Design review of a minibinder against a Desulfobacterales amidohydrolase

The binder covers a largely hydrophobic patch on an amidohydrolase from Desulfobacterales, where a helix lies beside strands and polar loop residues line the rim.

Target sequence, possibly a single domain: MPIIVIDSHYPPSINQDVLTTWLGAMEKYPRPEDLFKTLIQSAVSSNYDGLRVFSAFQTNPGKYEEAAAYFTKFMTSFFHIEDYYYEMSTWATIEEAMESIGAKMPERS

Starting binder, 86 residues: SEAEYYERKLEELSREAREAIEAGDEIAVSFVAMEMLEVAYELAKAEGPEGETEEERIARMRRRLREALDRLPPNKTINHLRRELQ

Modelled complex:
């Protein structure tokens, strides 16, 4: 099942705007119940360039396109914030990657 | 229960936020507040009755988040978020 990753970066000076926007986005685009499971709930980092927030969501079987559409809509809430940057990417699990090339995961005993 | 898990997690985050505020670590405060928001949503979802509307769930999330933030010492980021929850 593909994993959707959202990795954002922004300066601390806009932190309050980002938090307020996130609250509003959760209200406008509430998390769907059956599209994905949250794997990483906002892992955080900071450096001289700003704040970084990393989230990962494992999509449920057959739900990738719907989940991706949801996150795309959710992230439109942030389009008005200058200096807020994010990347959305899709990752296969190692098990899925091996299955796509006809391989099996090794069994261990 | 799932609600008990998220309630406990929200309490843990409240302690982390208090420590960050007392340490003057505004970056940590920002990150903990963001995580508190997400956990408050999951708590509201877990506590909610079957068939509740999304509006009802969001109202419960706002209440739970506000309750947790109200227990924290004064802080610029926390106070800003509390005003948005009014």
């Amino acid at each position: 099942m593909p994993i959707i990753v959202i990795d954002s970066h922004y300066p601390p000076s806009i932190n309050q705007d980002v938090l307020t926007t996130w609250l509003g986005a959760m209200e406008k685009y509430p998390r769907p119940e059956d599209l994905f499971k949250t794997l990483i709930q906002s892992a955080v980092s900071s450096n001289y360039d700003g704040l970084r927030v990393f989230s990962a969501f494992q999509t449920n079987p057959g739900k990738y396109e719907e989940a991706a559409a949801y996150f795309t809509k959710f992230m439109t809430s942030f389009f008005h914030i200058e200096d807020y940057y994010y990347e959305m990417s899709t990752w296969a699990t190692i098990e899925e990657a091996m299955e796509s090339i006809g391989a099996k995961m090794p069994e261990r005993s | 229960s799932e609600a008990e898990y998220y309630e406990r997690k929200l309490e843990e985050l409240s302690r982390e936020a208090r420590e960050a505020i007392e340490a003057g670590d505004e970056i940590a405060v920002s990150f903990v507040a963001m995580e508190m928001l997400e956990v408050a949503y999951e708590l509201a979802k877990a506590e909610g009755p079957e068939g509740e509307t999304e509006e009802e769930r969001i109202a419960r999330m706002r209440r739970r988040l506000r309750e947790a933030l109200d227990r924290l010492p004064p802080n610029k980021t926390i106070n800003h978020l509390r005003r948005e929850l009014q």

Binder helix 2 spans target strand residues V44, L51 and V53 and target helix residues L19, W22, L23 and M26. Helix 3 meets target E27, P30 and E33, while helix 4 meets target Q16, T20 and L23. Below, residues belong to the binder unless labelled as the target's. All structures and outcomes are computed predictions, and no binding has been measured.

1. In the R57E/I58A/R62K mutant, predicted binding is weaker than in the starting design. Originally, R57 forms a salt bridge with target E33, R62 forms another with target E27, and I58 rests against that same E27. The mutant cannot be placed reliably. Charge repulsion at 57 and lost packing at 58 are plausible causes, but neither is isolated.

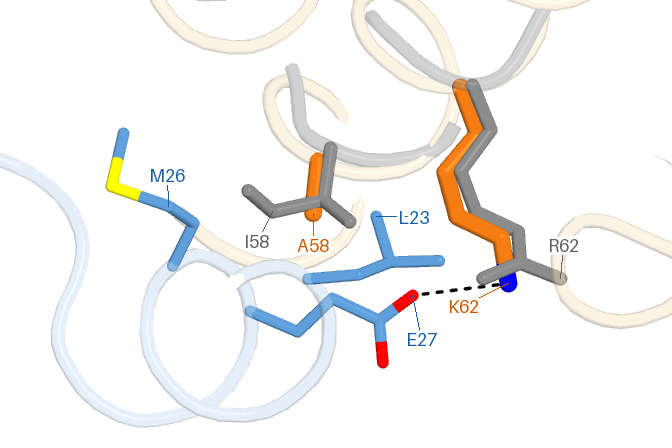
R62K and I58A are shown near target L23, M26 and E27, with old side chains gray, new ones orange and target residues blue. In every panel, a dashed line is a polar contact in that particular model; the text follows the consensus of the predictions, so the two can differ.

2. For E50P, the computed binding result is parity with the running best. Neither glutamate nor proline makes a lasting target contact from this loop, which apparently accommodates the more rigid residue.

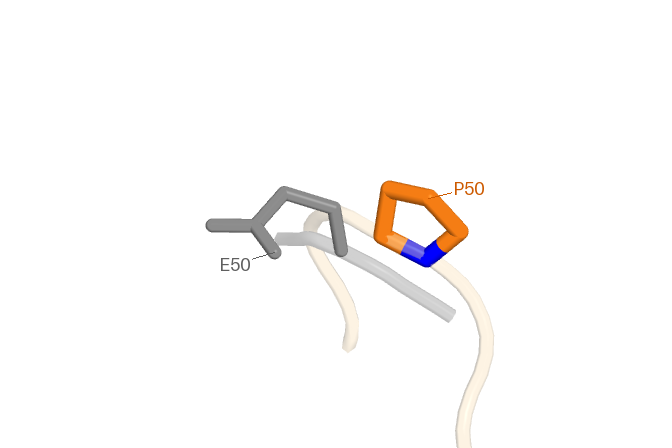
E50P is shown with no target residue close enough to draw.

3. K76R leaves predicted binding essentially unchanged. Lysine and arginine both only graze target Q16 from helix 4, so the charge is kept and the larger head group finds no new partner.

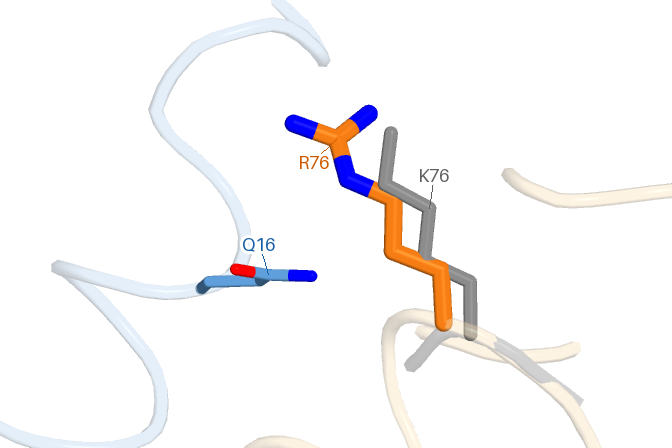
K76R is shown beside target Q16.

4. The outcome of E38N is no real change in modelled binding. E38 lies against target W22 and Q41 and hydrogen-bonds to target Q41 and S42. Asparagine keeps the packing and bonds to target W22 and S42, suggesting that hydrogen bonding matters more here than negative charge.

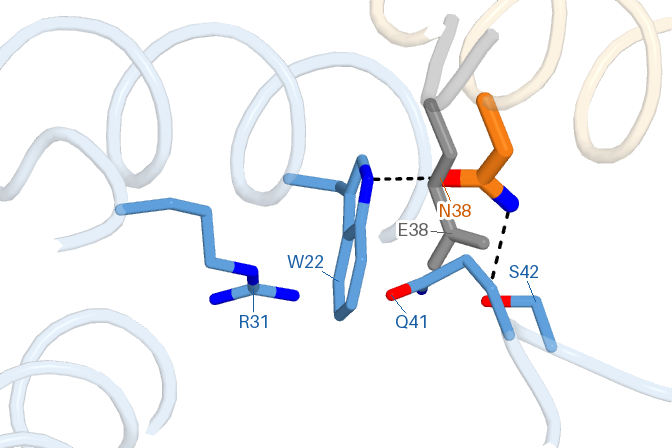
E38N is shown among target W22, R31, Q41 and S42.

5. Predicted affinity after K76T is about the same. Threonine brushes target Q16 just as lysine does, so neither a long side chain nor a positive charge appears necessary here.

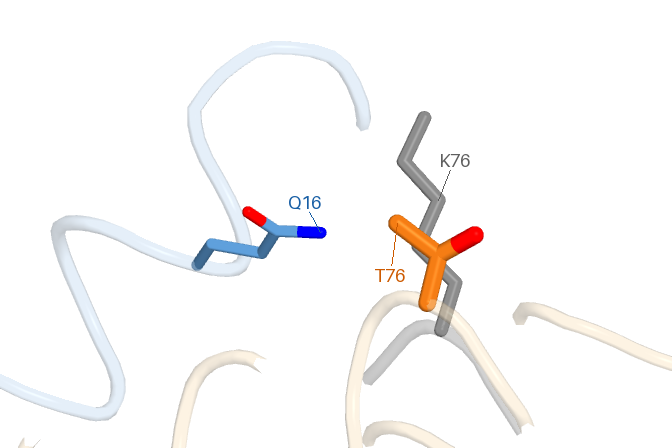
K76T is shown beside target Q16.

6. As for L81P, the binder is expected to bind far worse. L81 has only marginal contact with target L23, yet the mutant has no dependable placement. Proline removes a backbone hydrogen-bond donor and may distort helix 4 at this position.

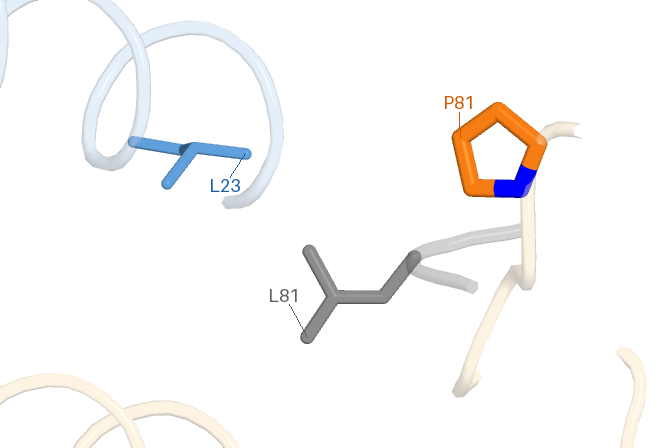
L81P is overlaid on the earlier design's pose near target L23.

7. In the E84P mutant, predicted binding is stronger than in the running best. E84 rests on target T20, whereas proline reaches target L23 as well. L81 gains contact with target L19, H80 trades its hydrogen bond to target T20 for packing, and M61 leaves target L23. So near the chain's end, proline may supply nonpolar surface at little cost to the helix. E84P is carried forward.

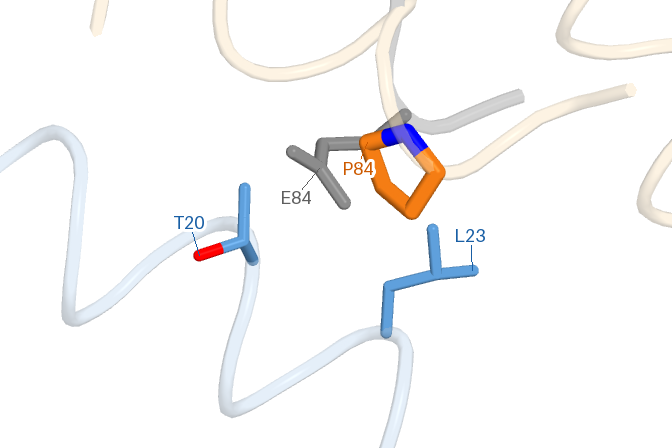
E84P is shown with target T20 and L23.

8. For F31L, the computed binding result is a loss relative to the running best. F31 covers target V44 and L51, but leucine keeps only the first, although M61 regains target L23. The smaller side chain probably covers too little of the strand surface.

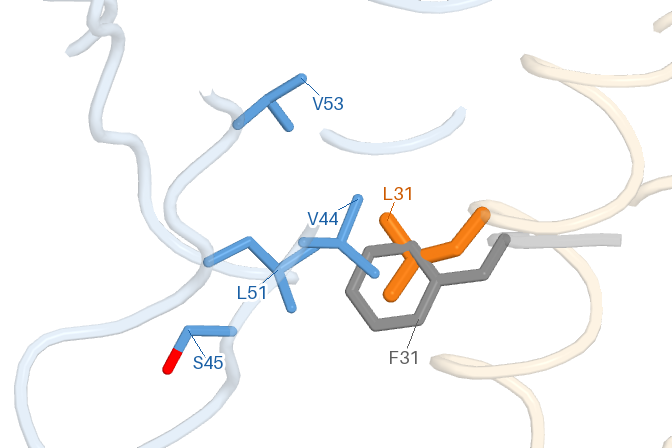
F31L is shown with target V44, S45, L51 and V53.

9. F31G/L37F/K76M greatly weakens predicted binding. Beforehand, F31 contacts target V44 and L51, L37 contacts target W22 and L23, and K76 skims target Q16. No reliable complex emerges afterwards. Glycine strips away an aromatic contact and may loosen helix 2, though the other substitutions could contribute.

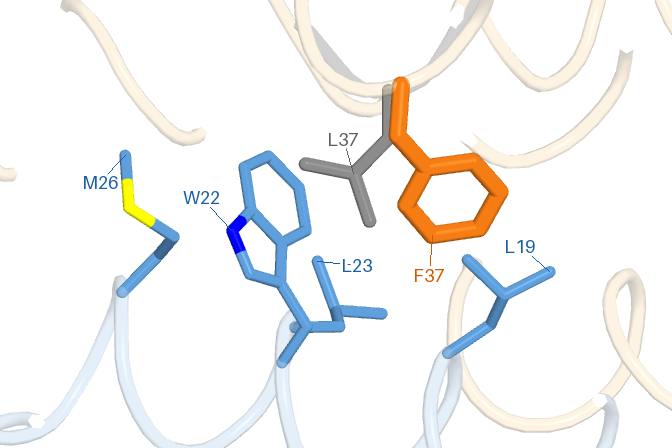
L37F is shown with target L19, W22, L23 and M26.

10. The outcome of I27L is a loss of modelled binding. Leucine keeps isoleucine's contact with target L51 and adds target P12, while M61 regains target L23. These added contacts do not explain the decline.

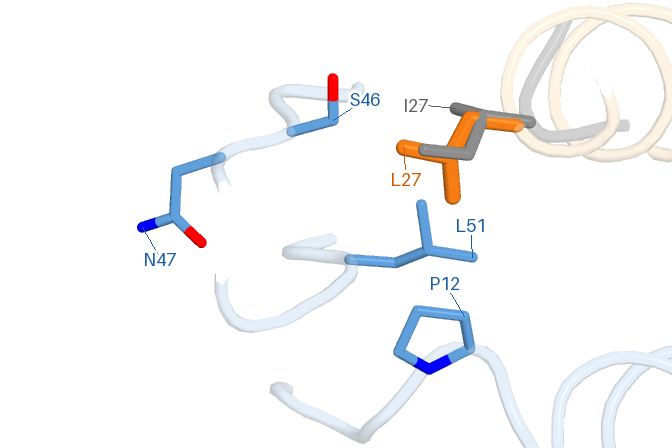
I27L is shown with target P12, S46, N47 and L51.

11. Predicted affinity after L37F/Y41L/I58N is reduced. F37 adds target M26 to its neighbours W22 and L23, L41 keeps target R31 but loses target M26, and N58 gives up target E27 and P30. The binder shifts, and E38 swaps its hydrogen bond to target S42 for a salt bridge with target R31. Lost packing around the end of the target helix may outweigh the gains.

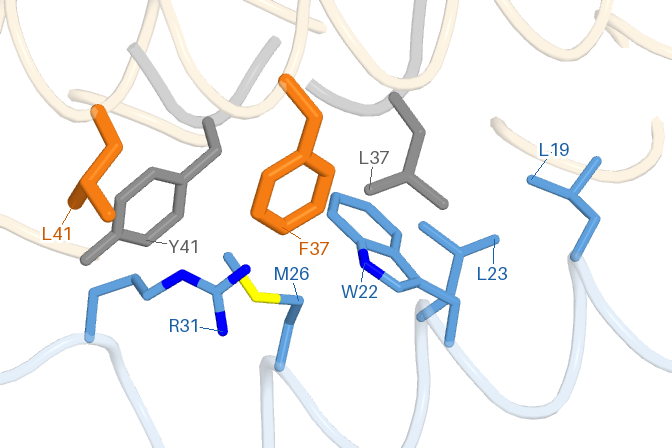
L37F and Y41L are shown with target L19, W22, L23, M26 and R31.

12. As for L37I, the binder is expected to bind better. Both isomers sit against target W22 and L23, but A33 now meets target L19, Y41 meets target P30, and K45 forms a salt bridge with target E33. Branching nearer the backbone may seat helix 2 more snugly. L37I joins E84P in the running best.

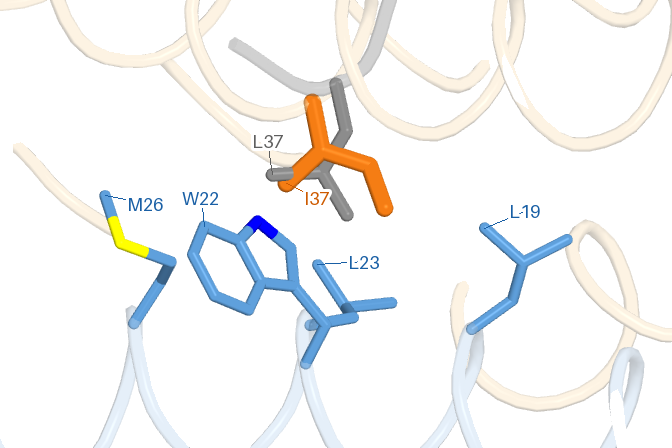
L37I is shown with target L19, W22, L23 and M26.

13. In the K76S mutant, predicted binding is far weaker than in the running best. Serine, like lysine, only grazes target Q16. Elsewhere, F31 gains target V53, I37 gains target M26, and E38 pairs with target R31. The contacts do not account for so large a loss.

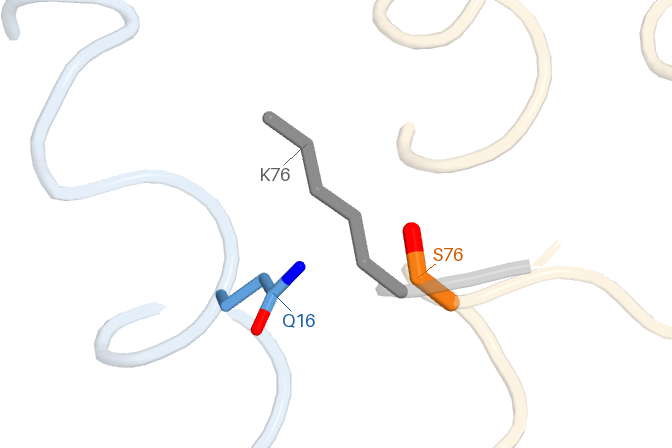
K76S is shown beside target Q16.

14. For V39A, the computed binding result is a loss relative to the running best. Valine's faint contact with target Q41 disappears with alanine. That seems a thin explanation, and valine may also support the binder's own packing.

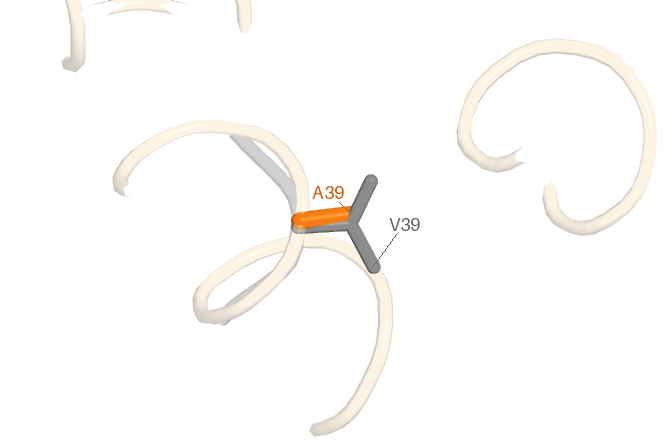
V39A is shown with no target residue close enough to draw.

15. F31M/I37L/E54S weakens predicted binding. Each position keeps its target partners: V44, S45 and L51 for 31, W22 and L23 for 37, and P30 for 54. However, M34 moves from target V53 to V44, Y41 leaves target P30, and the K45 salt bridge breaks. The last two contacts arrive with L37I, so its reversal may contribute.

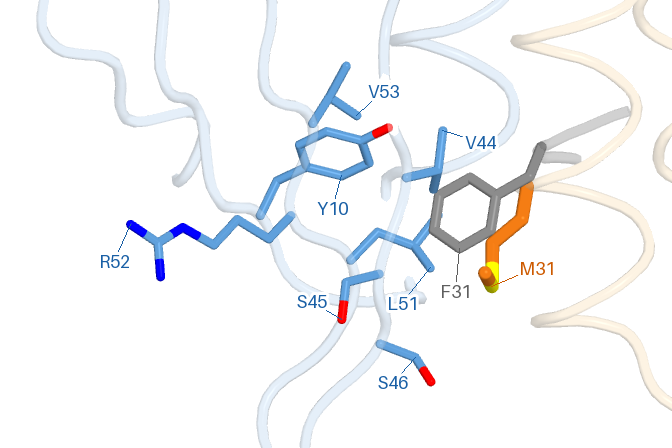
F31M is shown with target residues including V44, S45, L51 and V53.

16. The outcome of K45R/E54D/K76S is a gain in modelled binding. R45 only brushes target E33, giving up the salt bridge, D54 stays on target P30, and M34 leaves target W22. Where K76 merely skims target Q16, S76 and T77 both hydrogen-bond to it, which may secure helix 4. Since K76S alone fares far worse, its effect appears to depend on the accompanying substitutions. All three are carried forward.

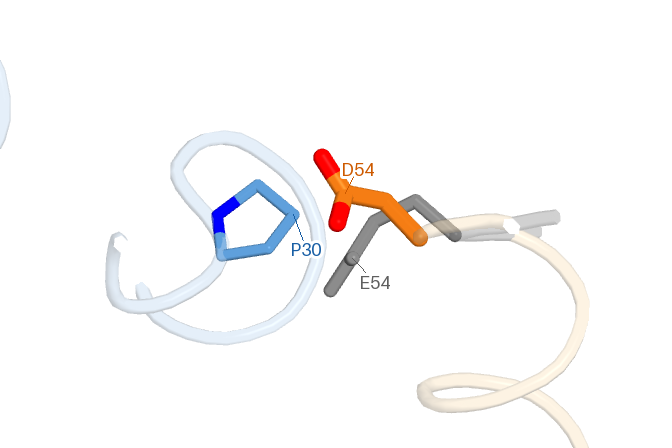
E54D is shown beside target P30.

17. Predicted affinity after F31W/Y41Q/T77S is sharply reduced. In the running best, F31 covers the target strands, Y41 lies on target M26 and R31 and bonds to the latter's backbone, and T77 bonds to target Q16. The mutant has no trustworthy placement. Tryptophan may be too bulky and glutamine a poor replacement for a ring, but the effects cannot be separated.

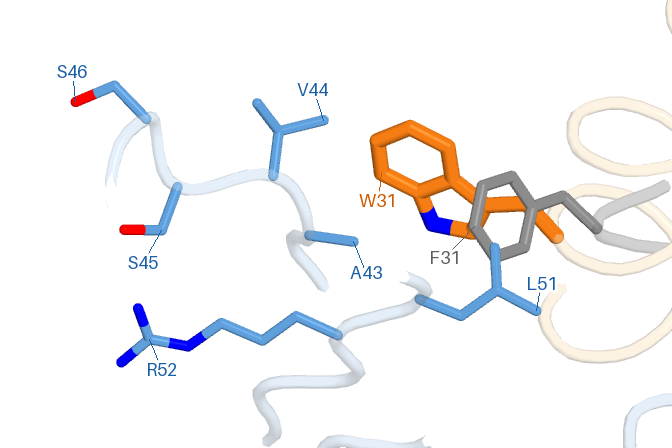
F31W is shown with target residues including V44, S45, S46 and L51.

18. As for S30V/I37L/E38S, the binder is expected to bind far worse. V30 touches target N15 without serine's hydrogen bond, while L37 keeps target W22 and L23. S38 still touches target Q41 but loses target W22 and the bonds to target Q41 and S42. T77 also loses its bond to target Q16, so a depleted polar network is a likely cause.

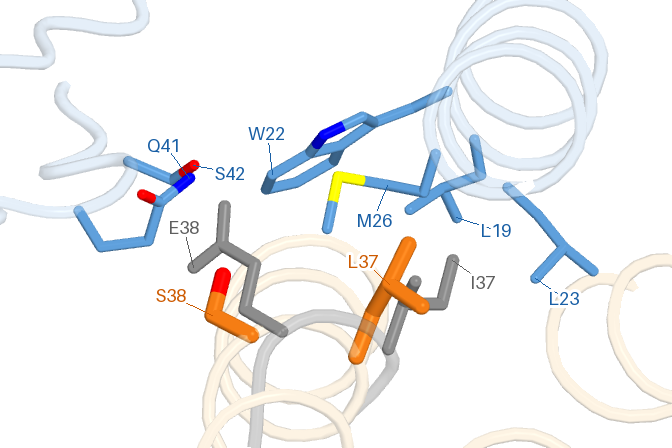
E38S and I37L are shown with target residues including W22, L23, Q41 and S42.

19. In the M34Y/Y41K/L81Y mutant, predicted binding is far weaker than in the running best. M34 ordinarily fits against target L19 and V53, Y41 against target M26 and R31, and L81 against target T20 and L23. The new arrangement is too uncertain to read. The tyrosines may crowd the interface, and lysine may repel target R31.

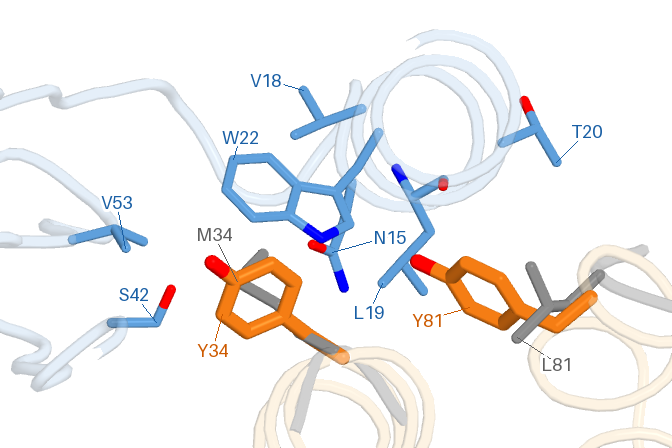
M34Y and L81Y are overlaid on the earlier design's pose near target L19, T20, W22 and V53.

The best design overall is mutant 16, which carries L37I/K45R/E54D/K76S/E84P. It is predicted to bind far better than the start, with a confidently modelled interface.

Final sequence: SEAEYYERKLEELSREAREAIEAGDEIAVSFVAMEMIEVAYELARAEGPEGETDEERIARMRRRLREALDRLPPNSTINHLRRPLQ

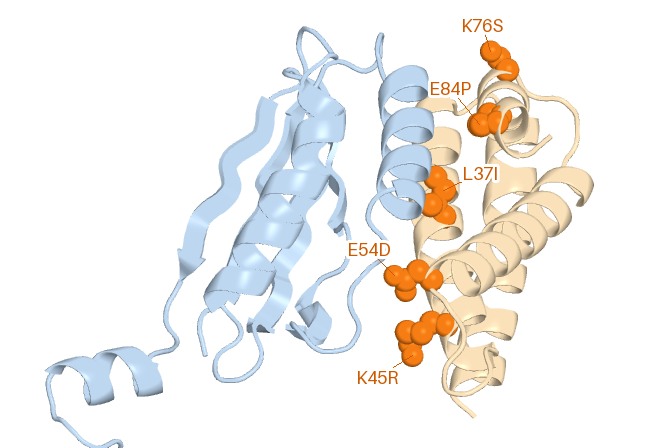
The final complex is shown with the target pale blue, the binder pale orange and side chains that differ from the start as orange spheres.

The predictions favor a closely fitted hydrophobic face on helix 2: I27 and F31 on the target strands, M34 between target L19 and V53, and I37 on target W22 and L23. Shape seems to matter, since leucine does worse at 27, 31 and 37. At 38, glutamate or asparagine can supply hydrogen bonds around target S42, and proline at 84 suits target T20 and L23.

The favored design also has S30 bonding to target N15, aromatic Y41 at target M26 and R31, I58 and R62 at target E27, and the hydroxyls of S76 and T77 at target Q16. Support for these comes only from combined substitutions, and S76 is favored only alongside R45 and D54. The predictions argue against proline at 81 and alanine at 39 and, less directly, against bulkier rings at 31, 34, 37 or 81 and an acidic residue facing target E33.